Engineer: The target is a ferredoxin family protein, possibly just one domain of it. What are we working from?
Target sequence: MSEEKLYAGIPRREIPWYPRINYELCIGCGQCYNFCPHGVYEWDEEKDRPVVVNPYECVIGCVACGKICDQDAISFPKKEEINDLIKRLREKYAHEKGGSGPGG
Starting nanobody: EVQLVESGGGVVQPGGSLRLSCAASGSISSMNYMAWYRQAPGKQRELVALIASDGIIRSADSVKGRFTISRVNAKDTVYLQMNSLRPEDTALYYCYMFEDDLLTSDDYWGQGTLVTVSS

Predicted complex (target, then binder):
Amino acid sequence: MSEEKLYAGIPRREIPWYPRINYELCIGCGQCYNFCPHGVYEWDEEKDRPVVVNPYECVIGCVACGKICDQDAISFPKKEEINDLIKRLREKYAHEKGGSGPGG
Amino acid sequence: EVQLVESGGGVVQPGGSLRLSCAASGSISSMNYMAWYRQAPGKQRELVALIASDGIIRSADSVKGRFTISRVNAKDTVYLQMNSLRPEDTALYYCYMFEDDLLTSDDYWGQGTLVTVSS
């Protein structure tokens, strides 16, 4: 059974931070796959290109593979939007766990 | 702003050894990734070795068993020990570091140090 991965008490899968590949720009150089140590990518041997197979292993906020990609083929959500989402989710899960009701 | 300065490159015969150093102007303890890249003329830049903040290490297949990345946080320095050097290791070697937070992300590149392996 896989364990539910949490980020600051929030289920990781509720935070949509992961790379997206534009295959019209990707040239299959492998730099993203070779760089990321977290298993986010696997290599498609048939098409000779990277595939995002474990999106929720991506470190929230990390854009390193996008900066390494010389073709600008990798994009991420805006950090502002994710920060706002995380704040709302932290409040949601704080009220559910704390049981103290709305304050403030 | 963090500045990276590489040193230790030079001319060496095949089978020889070199140790590259990358001195950072700031603390490396906050870095998520620290790495060495290399680029030979007319070729794509290639990851040589990487160390992540949690200690995970990756190396290119072409250098496994011969090159070792390491760091000393107290010196804000990352090293590449290069043994059993071959002519195909000739390249400009760059230090790379990456750090992020939920507001910004920054990467840093050194200017490079040249390694030439020739008889």

Analyst: Everything here, structures and outcomes alike, is computed; no binding has been measured.

Engineer: The first mutation is E99K. What verdict would you give it for binding the target?

Analyst: Neutral; predicted binding is flat, so the starting design remains the running best. E99, counting straight along the chain, sits in the binder's CDR3. It has no steady contact with the target, and neither does K99. Next door, the binder's D100 gains a salt bridge with the target's K79, but that doesn't lift the ranking. Reversing a charge probably matters little where the side chain touches nothing.

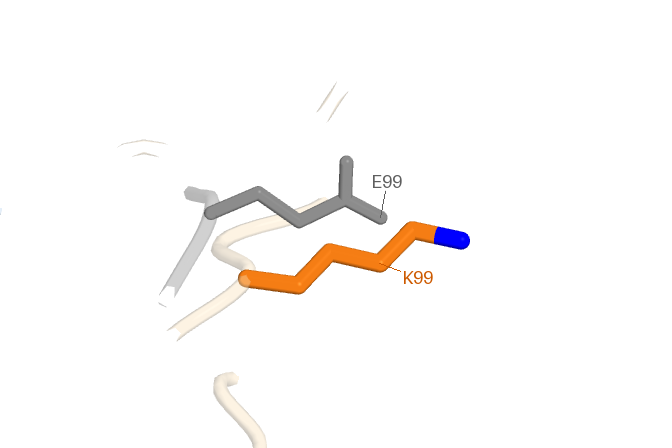
Close-up of E99K, with the old side chain gray, the new one orange and the target blue; no target residue is close enough to be drawn. The close-ups each come from a single predicted structure, whose polar contacts are dashed; the text goes by what most predictions agree on, which may be fewer bonds.

Engineer: Next is F98R, also in CDR3. Would you be able to tell me whether it damages the interface?

Analyst: Yes, binding is predicted to suffer badly, and the running best is unchanged. F98 packs against the target's V63, A64 and K67. For R98 the model finds no placement it can trust, so there are no new contacts to read. A likely reason is charge: arginine is a poor match for the greasy V63 and A64, and it brings a positive charge close to the positive K67.

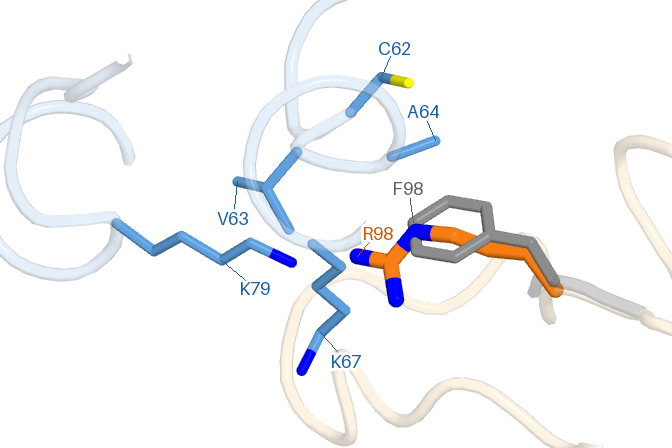
Close-up of F98R, the variant laid onto the earlier design's pose, with the target's C62, V63, A64, K67 and K79.

Engineer: Now a pair, M31F+D100T, on the starting design. Does it reduce the binder's affinity for the target?

Analyst: No, affinity is predicted to increase, and this mutant becomes the running best. M31 is in CDR1 and has no steady contact with the target, before or after it becomes F31. The visible change is in CDR3. The side chain of D100 hydrogen-bonds to the backbone of the target's C62; T100 bonds instead to the backbone of G61 and to K79, and packs on G61 and C62. F98 also picks up contact with C62. Threonine may suit this spot because it is polar but uncharged. Still, the two mutations arrive together, so neither can claim the gain.

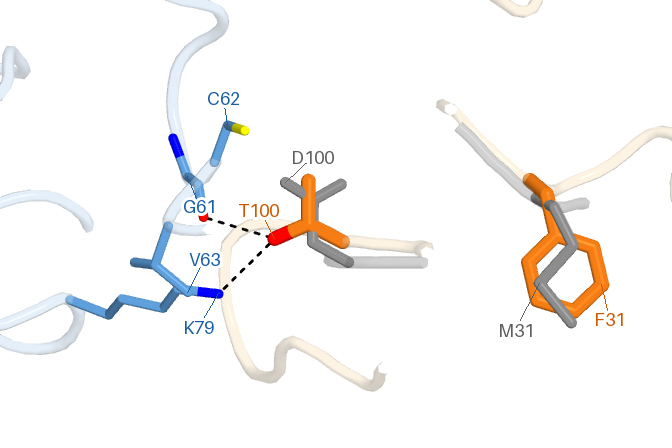
Close-up of M31F+D100T, with the target's G61, C62, V63 and K79.

Engineer: F98R comes up again, this time on the M31F+D100T background. What verdict would you give it?

Analyst: Unfavourable; predicted binding drops a long way, and the running best stands. F98 now packs on the target's C62 as well as V63, A64 and K67. Once more, R98 gets no reliable placement. The new background doesn't rescue arginine, which fits the earlier inference that a positive charge is unwelcome beside K67 and its nonpolar neighbours.

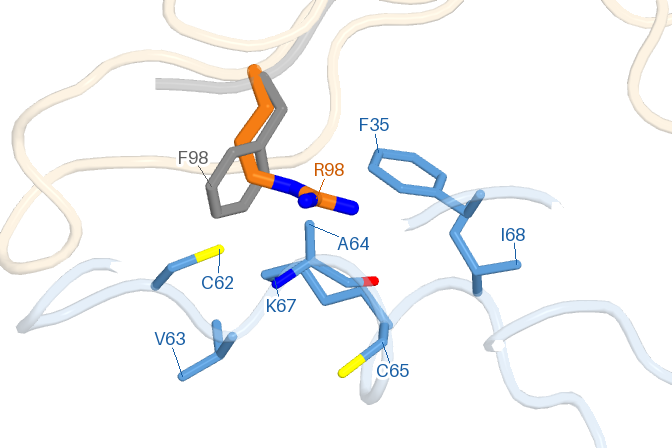
Close-up of F98R, the variant laid onto the earlier design's pose, with the target's F35, C62, V63, A64, C65, K67 and I68.

Engineer: Then D54E+D107Y, one mutation in CDR2 and one in CDR3. Would you be able to tell me whether the pair damages the interface?

Analyst: No, binding is expected to hold roughly level, so the running best isn't replaced. D54 only grazes the target's H38, while the longer E54 hydrogen-bonds to it. D107 packs on the target's K67, and Y107 still does. Elsewhere, L102 gains contacts with W17, G61 and K79, but F98 loses C62, and T100 loses its packing on G61 and its hydrogen bond to K79. These gains and losses may offset one another, though the pair can't show what either mutation does alone.

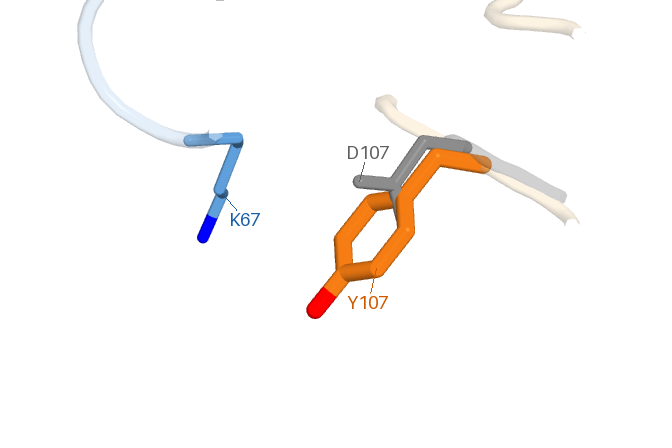
Close-up of D107Y, with the target's K67.

Engineer: Back to position 98, with F98G. Does it reduce the binder's affinity for the target?

Analyst: Yes, affinity is predicted to fall sharply, and the running best stays put. F98 covers the target's C62, V63, A64 and K67. Glycine has no side chain to do that, and its position isn't modelled with confidence. So removing the charge isn't enough: this patch apparently needs some nonpolar bulk.

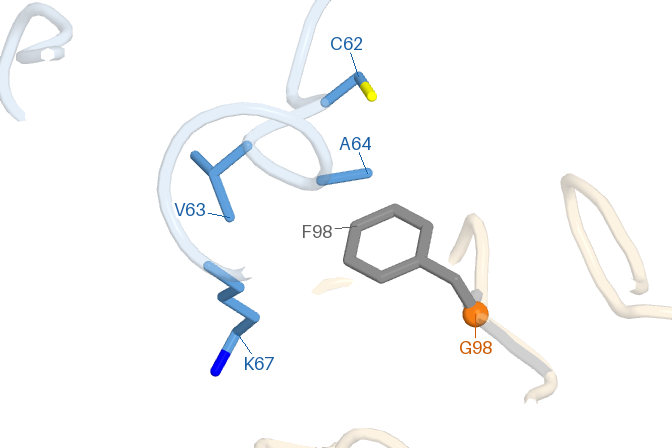
Close-up of F98G, the variant laid onto the earlier design's pose, with the target's C62, V63, A64 and K67.

Engineer: Two CDR3 mutations now, T100D+S105D. What verdict would you give them?

Analyst: Unfavourable; binding is predicted to go down, and the running best is kept. T100 loses its hydrogen bonds to the backbone of the target's G61 and to K79; D100 bonds to the backbone of V63 instead and still packs on C62. S105 hydrogen-bonds to the backbone of G61 and to K79, whereas D105 packs on V63 and K67 and forms salt bridges with both K67 and K79. Opposite charges do meet, then, yet the design ranks lower. The contacts don't settle why, and the pair doesn't say which aspartate is responsible.

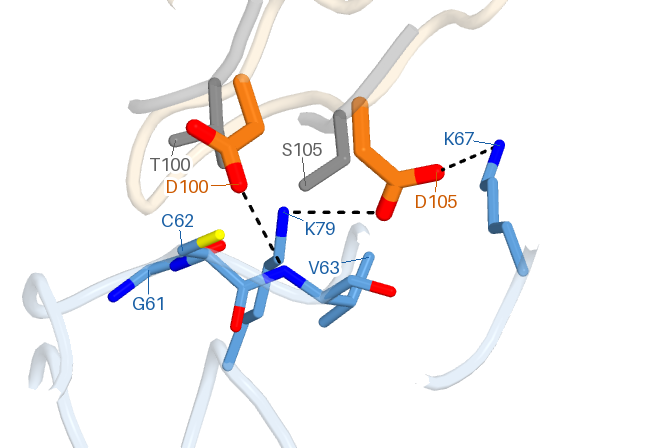
Close-up of T100D+S105D, with the target's G61, C62, V63, K67 and K79.

Engineer: In CDR1, Y33W. Would you be able to tell me whether it damages the interface?

Analyst: Yes, binding is predicted to suffer heavily, and the running best holds its place. Y33 packs on the target's F35, P37, H38, C62 and A64, and hydrogen-bonds to H38. W33 keeps all of that packing but loses the hydrogen bond. Around it, R45 loses its backbone bond to Q31, F98 loses C62 and S105 loses its bond to the backbone of G61, while L102 gains W17 and G61. Tryptophan is larger and lacks tyrosine's hydroxyl, which probably accounts for the lost bond to H38.

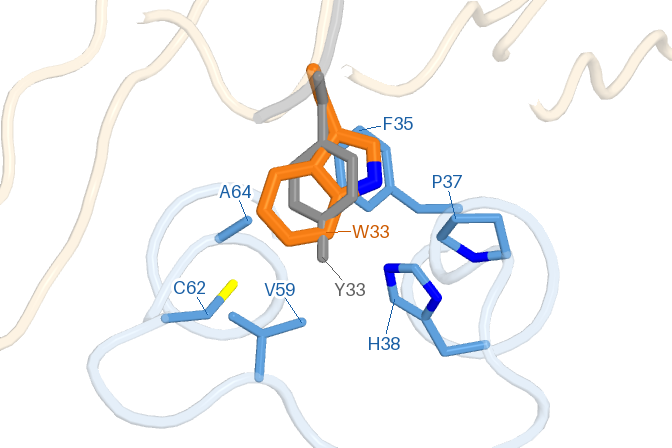
Close-up of Y33W, with the target's F35, P37, H38, V59, C62 and A64.

Engineer: D101N, in CDR3. Does it reduce the binder's affinity for the target?

Analyst: No, affinity is predicted to increase, and D101N joins M31F+D100T in the running best. The direct contact is the same before and after: residue 101 hydrogen-bonds to the target's K79 through its own backbone. The neighbours shift. T100 gains a bond to the backbone of V63 but gives up its packing on G61 and its bond to K79; L102 gains W17 and G61; F98 loses C62. Asparagine is close to aspartate in size but uncharged, so losing the negative charge may help, although the contacts don't show how.

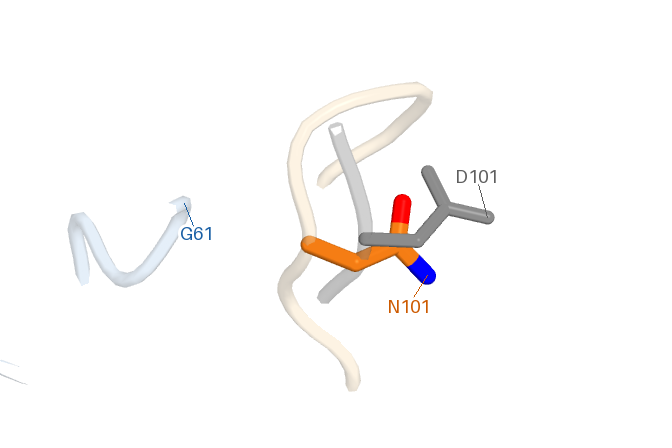
Close-up of D101N, with the target's G61.

Engineer: S105D is on its own this time, on the new running best. What verdict would you give it?

Analyst: Neutral; predicted binding is about flat, and the running best doesn't change. In this background S105 makes only slight contact with the target's V63 and K79. D105 packs on V63 and forms a salt bridge with K79, as opposite charges would suggest, while L102 loses W17. The added bridge brings no clear predicted benefit. Aspartate looks tolerated here, at least in this background.

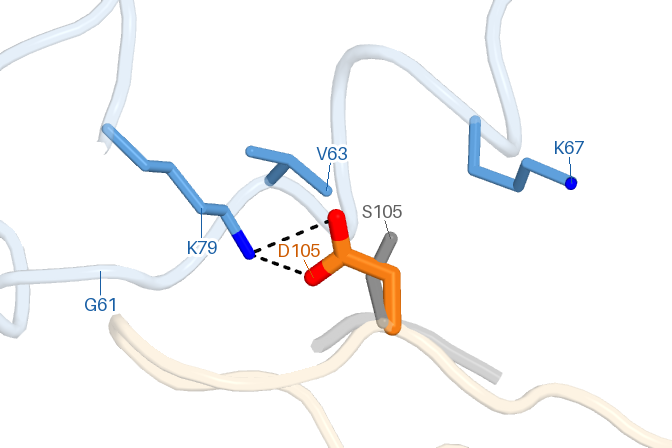
Close-up of S105D, with the target's G61, V63, K67 and K79.

Engineer: Same position, S105L. Would you be able to tell me whether it damages the interface?

Analyst: Yes, binding is predicted to suffer a large loss, so the running best is retained. L105 actually packs on the target's V63 and K67, more than S105 manages, and R58 gains contacts with N34. Against that, T100 loses its bond to the backbone of V63, and L102 loses its backbone bond to N83. Leucine is bulkier than serine and nonpolar, which may disturb the polar contacts around it.

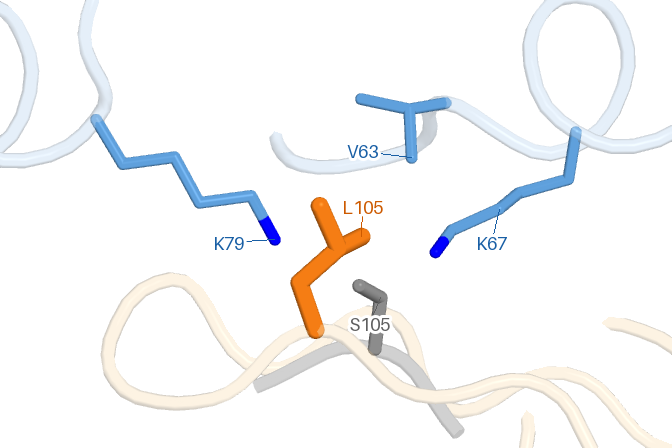
Close-up of S105L, with the target's V63, K67 and K79.

Engineer: And S105G? Does it reduce the binder's affinity for the target?

Analyst: Yes, affinity is predicted to decrease, though less severely than with leucine, and the running best stays. G105 makes a backbone hydrogen bond to the target's K67. Meanwhile T100 loses its bonds to the backbones of G61 and V63, and F98 loses K67. Glycine offers no side chain, so a small polar one may be worth keeping here.

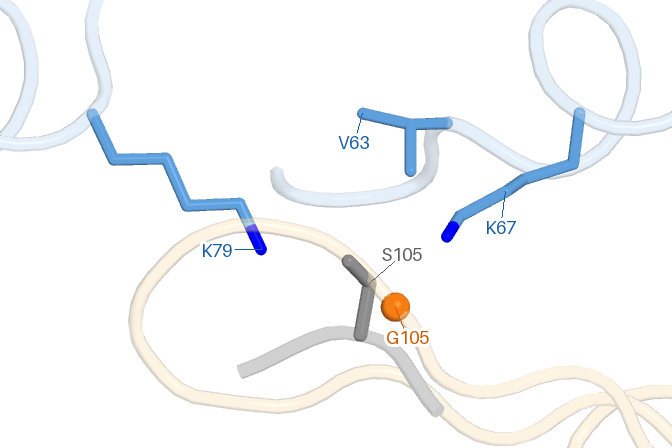
Close-up of S105G, with the target's V63, K67 and K79.

Engineer: Over to CDR2 for L50Y. What verdict would you give it?

Analyst: Unfavourable; predicted binding falls far, and the running best remains. L50 packs on the target's F35 and P37; Y50 keeps only P37. The effects spread: Y33 loses its hydrogen bond to H38, Y96 loses I68 and F98 loses V63, against gains for Y37 on F35, F98 on C62 and L103 on N83. Tyrosine is probably too big for the space leucine fills.

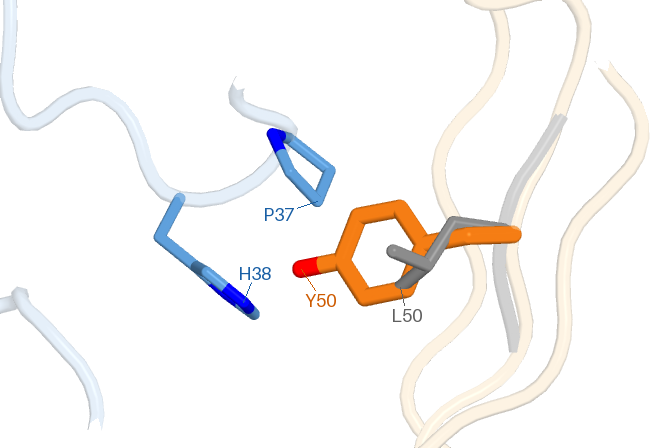
Close-up of L50Y, the old binder laid onto the new pose, with the target's P37 and H38.

Engineer: L50F+F98A changes both hydrophobic positions at once. Would you be able to tell me whether it damages the interface?

Analyst: Yes, binding is predicted to suffer greatly, and the running best is untouched. L50 packs on the target's F35 and P37, and F98 on V63, A64 and K67. Neither F50 nor A98 is placed with confidence, so the new contacts are unknown. F50 adds bulk and A98 removes it, and either could be at fault.

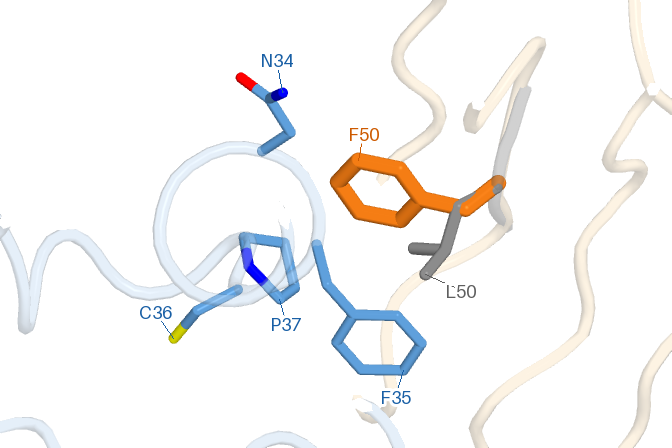
Close-up of L50F, the variant laid onto the earlier design's pose, with the target's N34, F35, C36 and P37.

Engineer: L50F alone, then. Does it reduce the binder's affinity for the target?

Analyst: Yes, affinity is predicted to drop steeply, and the running best carries on. F50 again gets no dependable placement against F35 and P37. L50F is therefore harmful by itself in the predictions, which leaves the effect of F98A unresolved. Like tyrosine, phenylalanine is probably too large here.

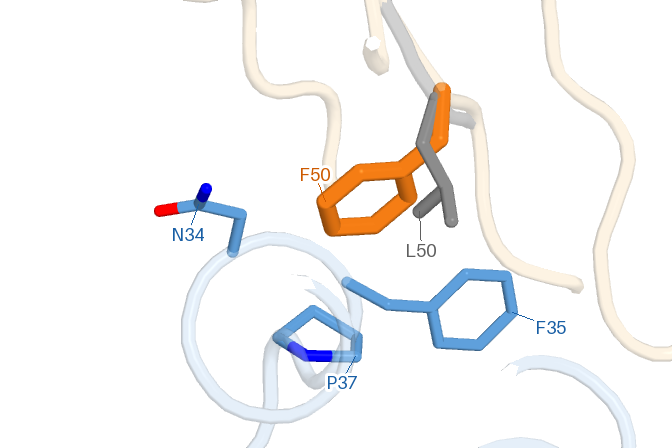
Close-up of L50F, the variant laid onto the earlier design's pose, with the target's N34, F35 and P37.

Engineer: F98I, on the same running best. What verdict would you give it?

Analyst: Favourable; binding is predicted to go up, and F98I is carried forward. I98 keeps its packing on the target's A64 and K67 but gives up V63. Around it, Y37 packs on I68, R45 bonds to the backbone of I68, and R58 to the backbone of N34. Isoleucine stays nonpolar with less bulk than phenylalanine, which may suit this patch better.

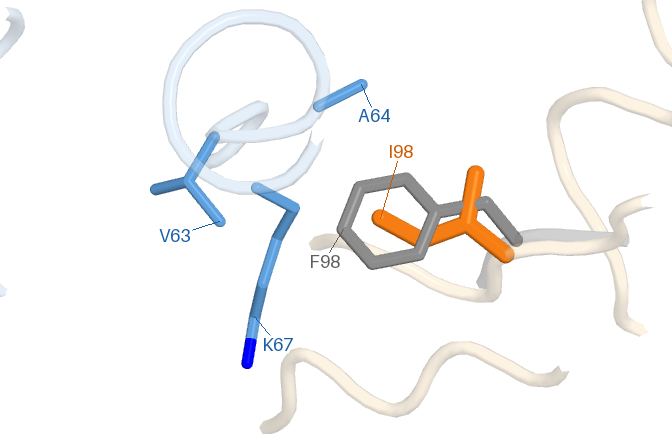
Close-up of F98I, with the target's V63, A64 and K67.

Engineer: Where does that leave the design?

Analyst: The overall best carries M31F+D100T+D101N+F98I, and it is predicted to bind far better than the start.
Final nanobody: EVQLVESGGGVVQPGGSLRLSCAASGSISSFNYMAWYRQAPGKQRELVALIASDGIIRSADSVKGRFTISRVNAKDTVYLQMNSLRPEDTALYYCYMIETNLLTSDDYWGQGTLVTVSS

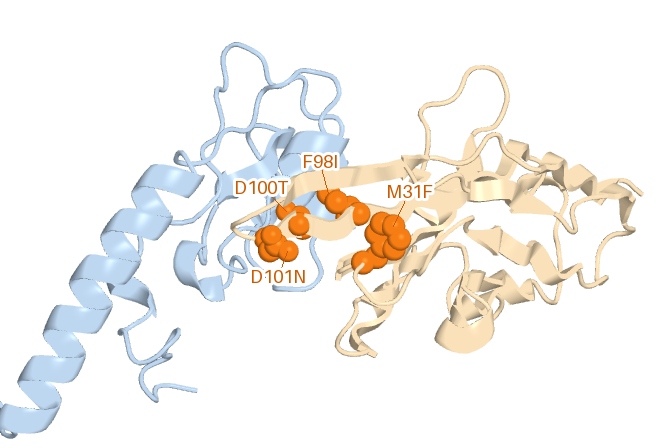
The whole final complex, target pale blue and binder pale orange, with the side chains that differ from the start as orange spheres.

Engineer: So what does this target want from a binder?

Analyst: The predictions favor a nonpolar core with polar contacts around it. At position 50, keep leucine against the target's F35 and P37; both aromatic replacements rank far lower. At 98, use a mid-sized nonpolar side chain over A64 and K67: isoleucine beats phenylalanine, while arginine and glycine fail badly. Alanine there is untested on its own.

At 33, keep tyrosine, which combines broad packing with a hydrogen bond to H38; tryptophan retains the packing and still ranks far lower. At 100, threonine looks preferable to aspartate, but both comparisons include a second mutation. At 101, asparagine is favored over aspartate, for reasons the contacts leave open. At 105, stay small and polar: serine and aspartate rank alike, glycine is worse and leucine much worse.

Several other contacts in the final model were never varied: R45 with D70, R58 with the 34–37 stretch, Y96 on F35 and I68, and L102 in a pocket that includes W17, I60 and N83. They are sensible to preserve, but their importance is untested.

Avoid extra bulk at 50 and positive charge at 98. And don't count on new salt bridges to the target's lysines: where they appear, at 100 or 105, no predicted gain follows.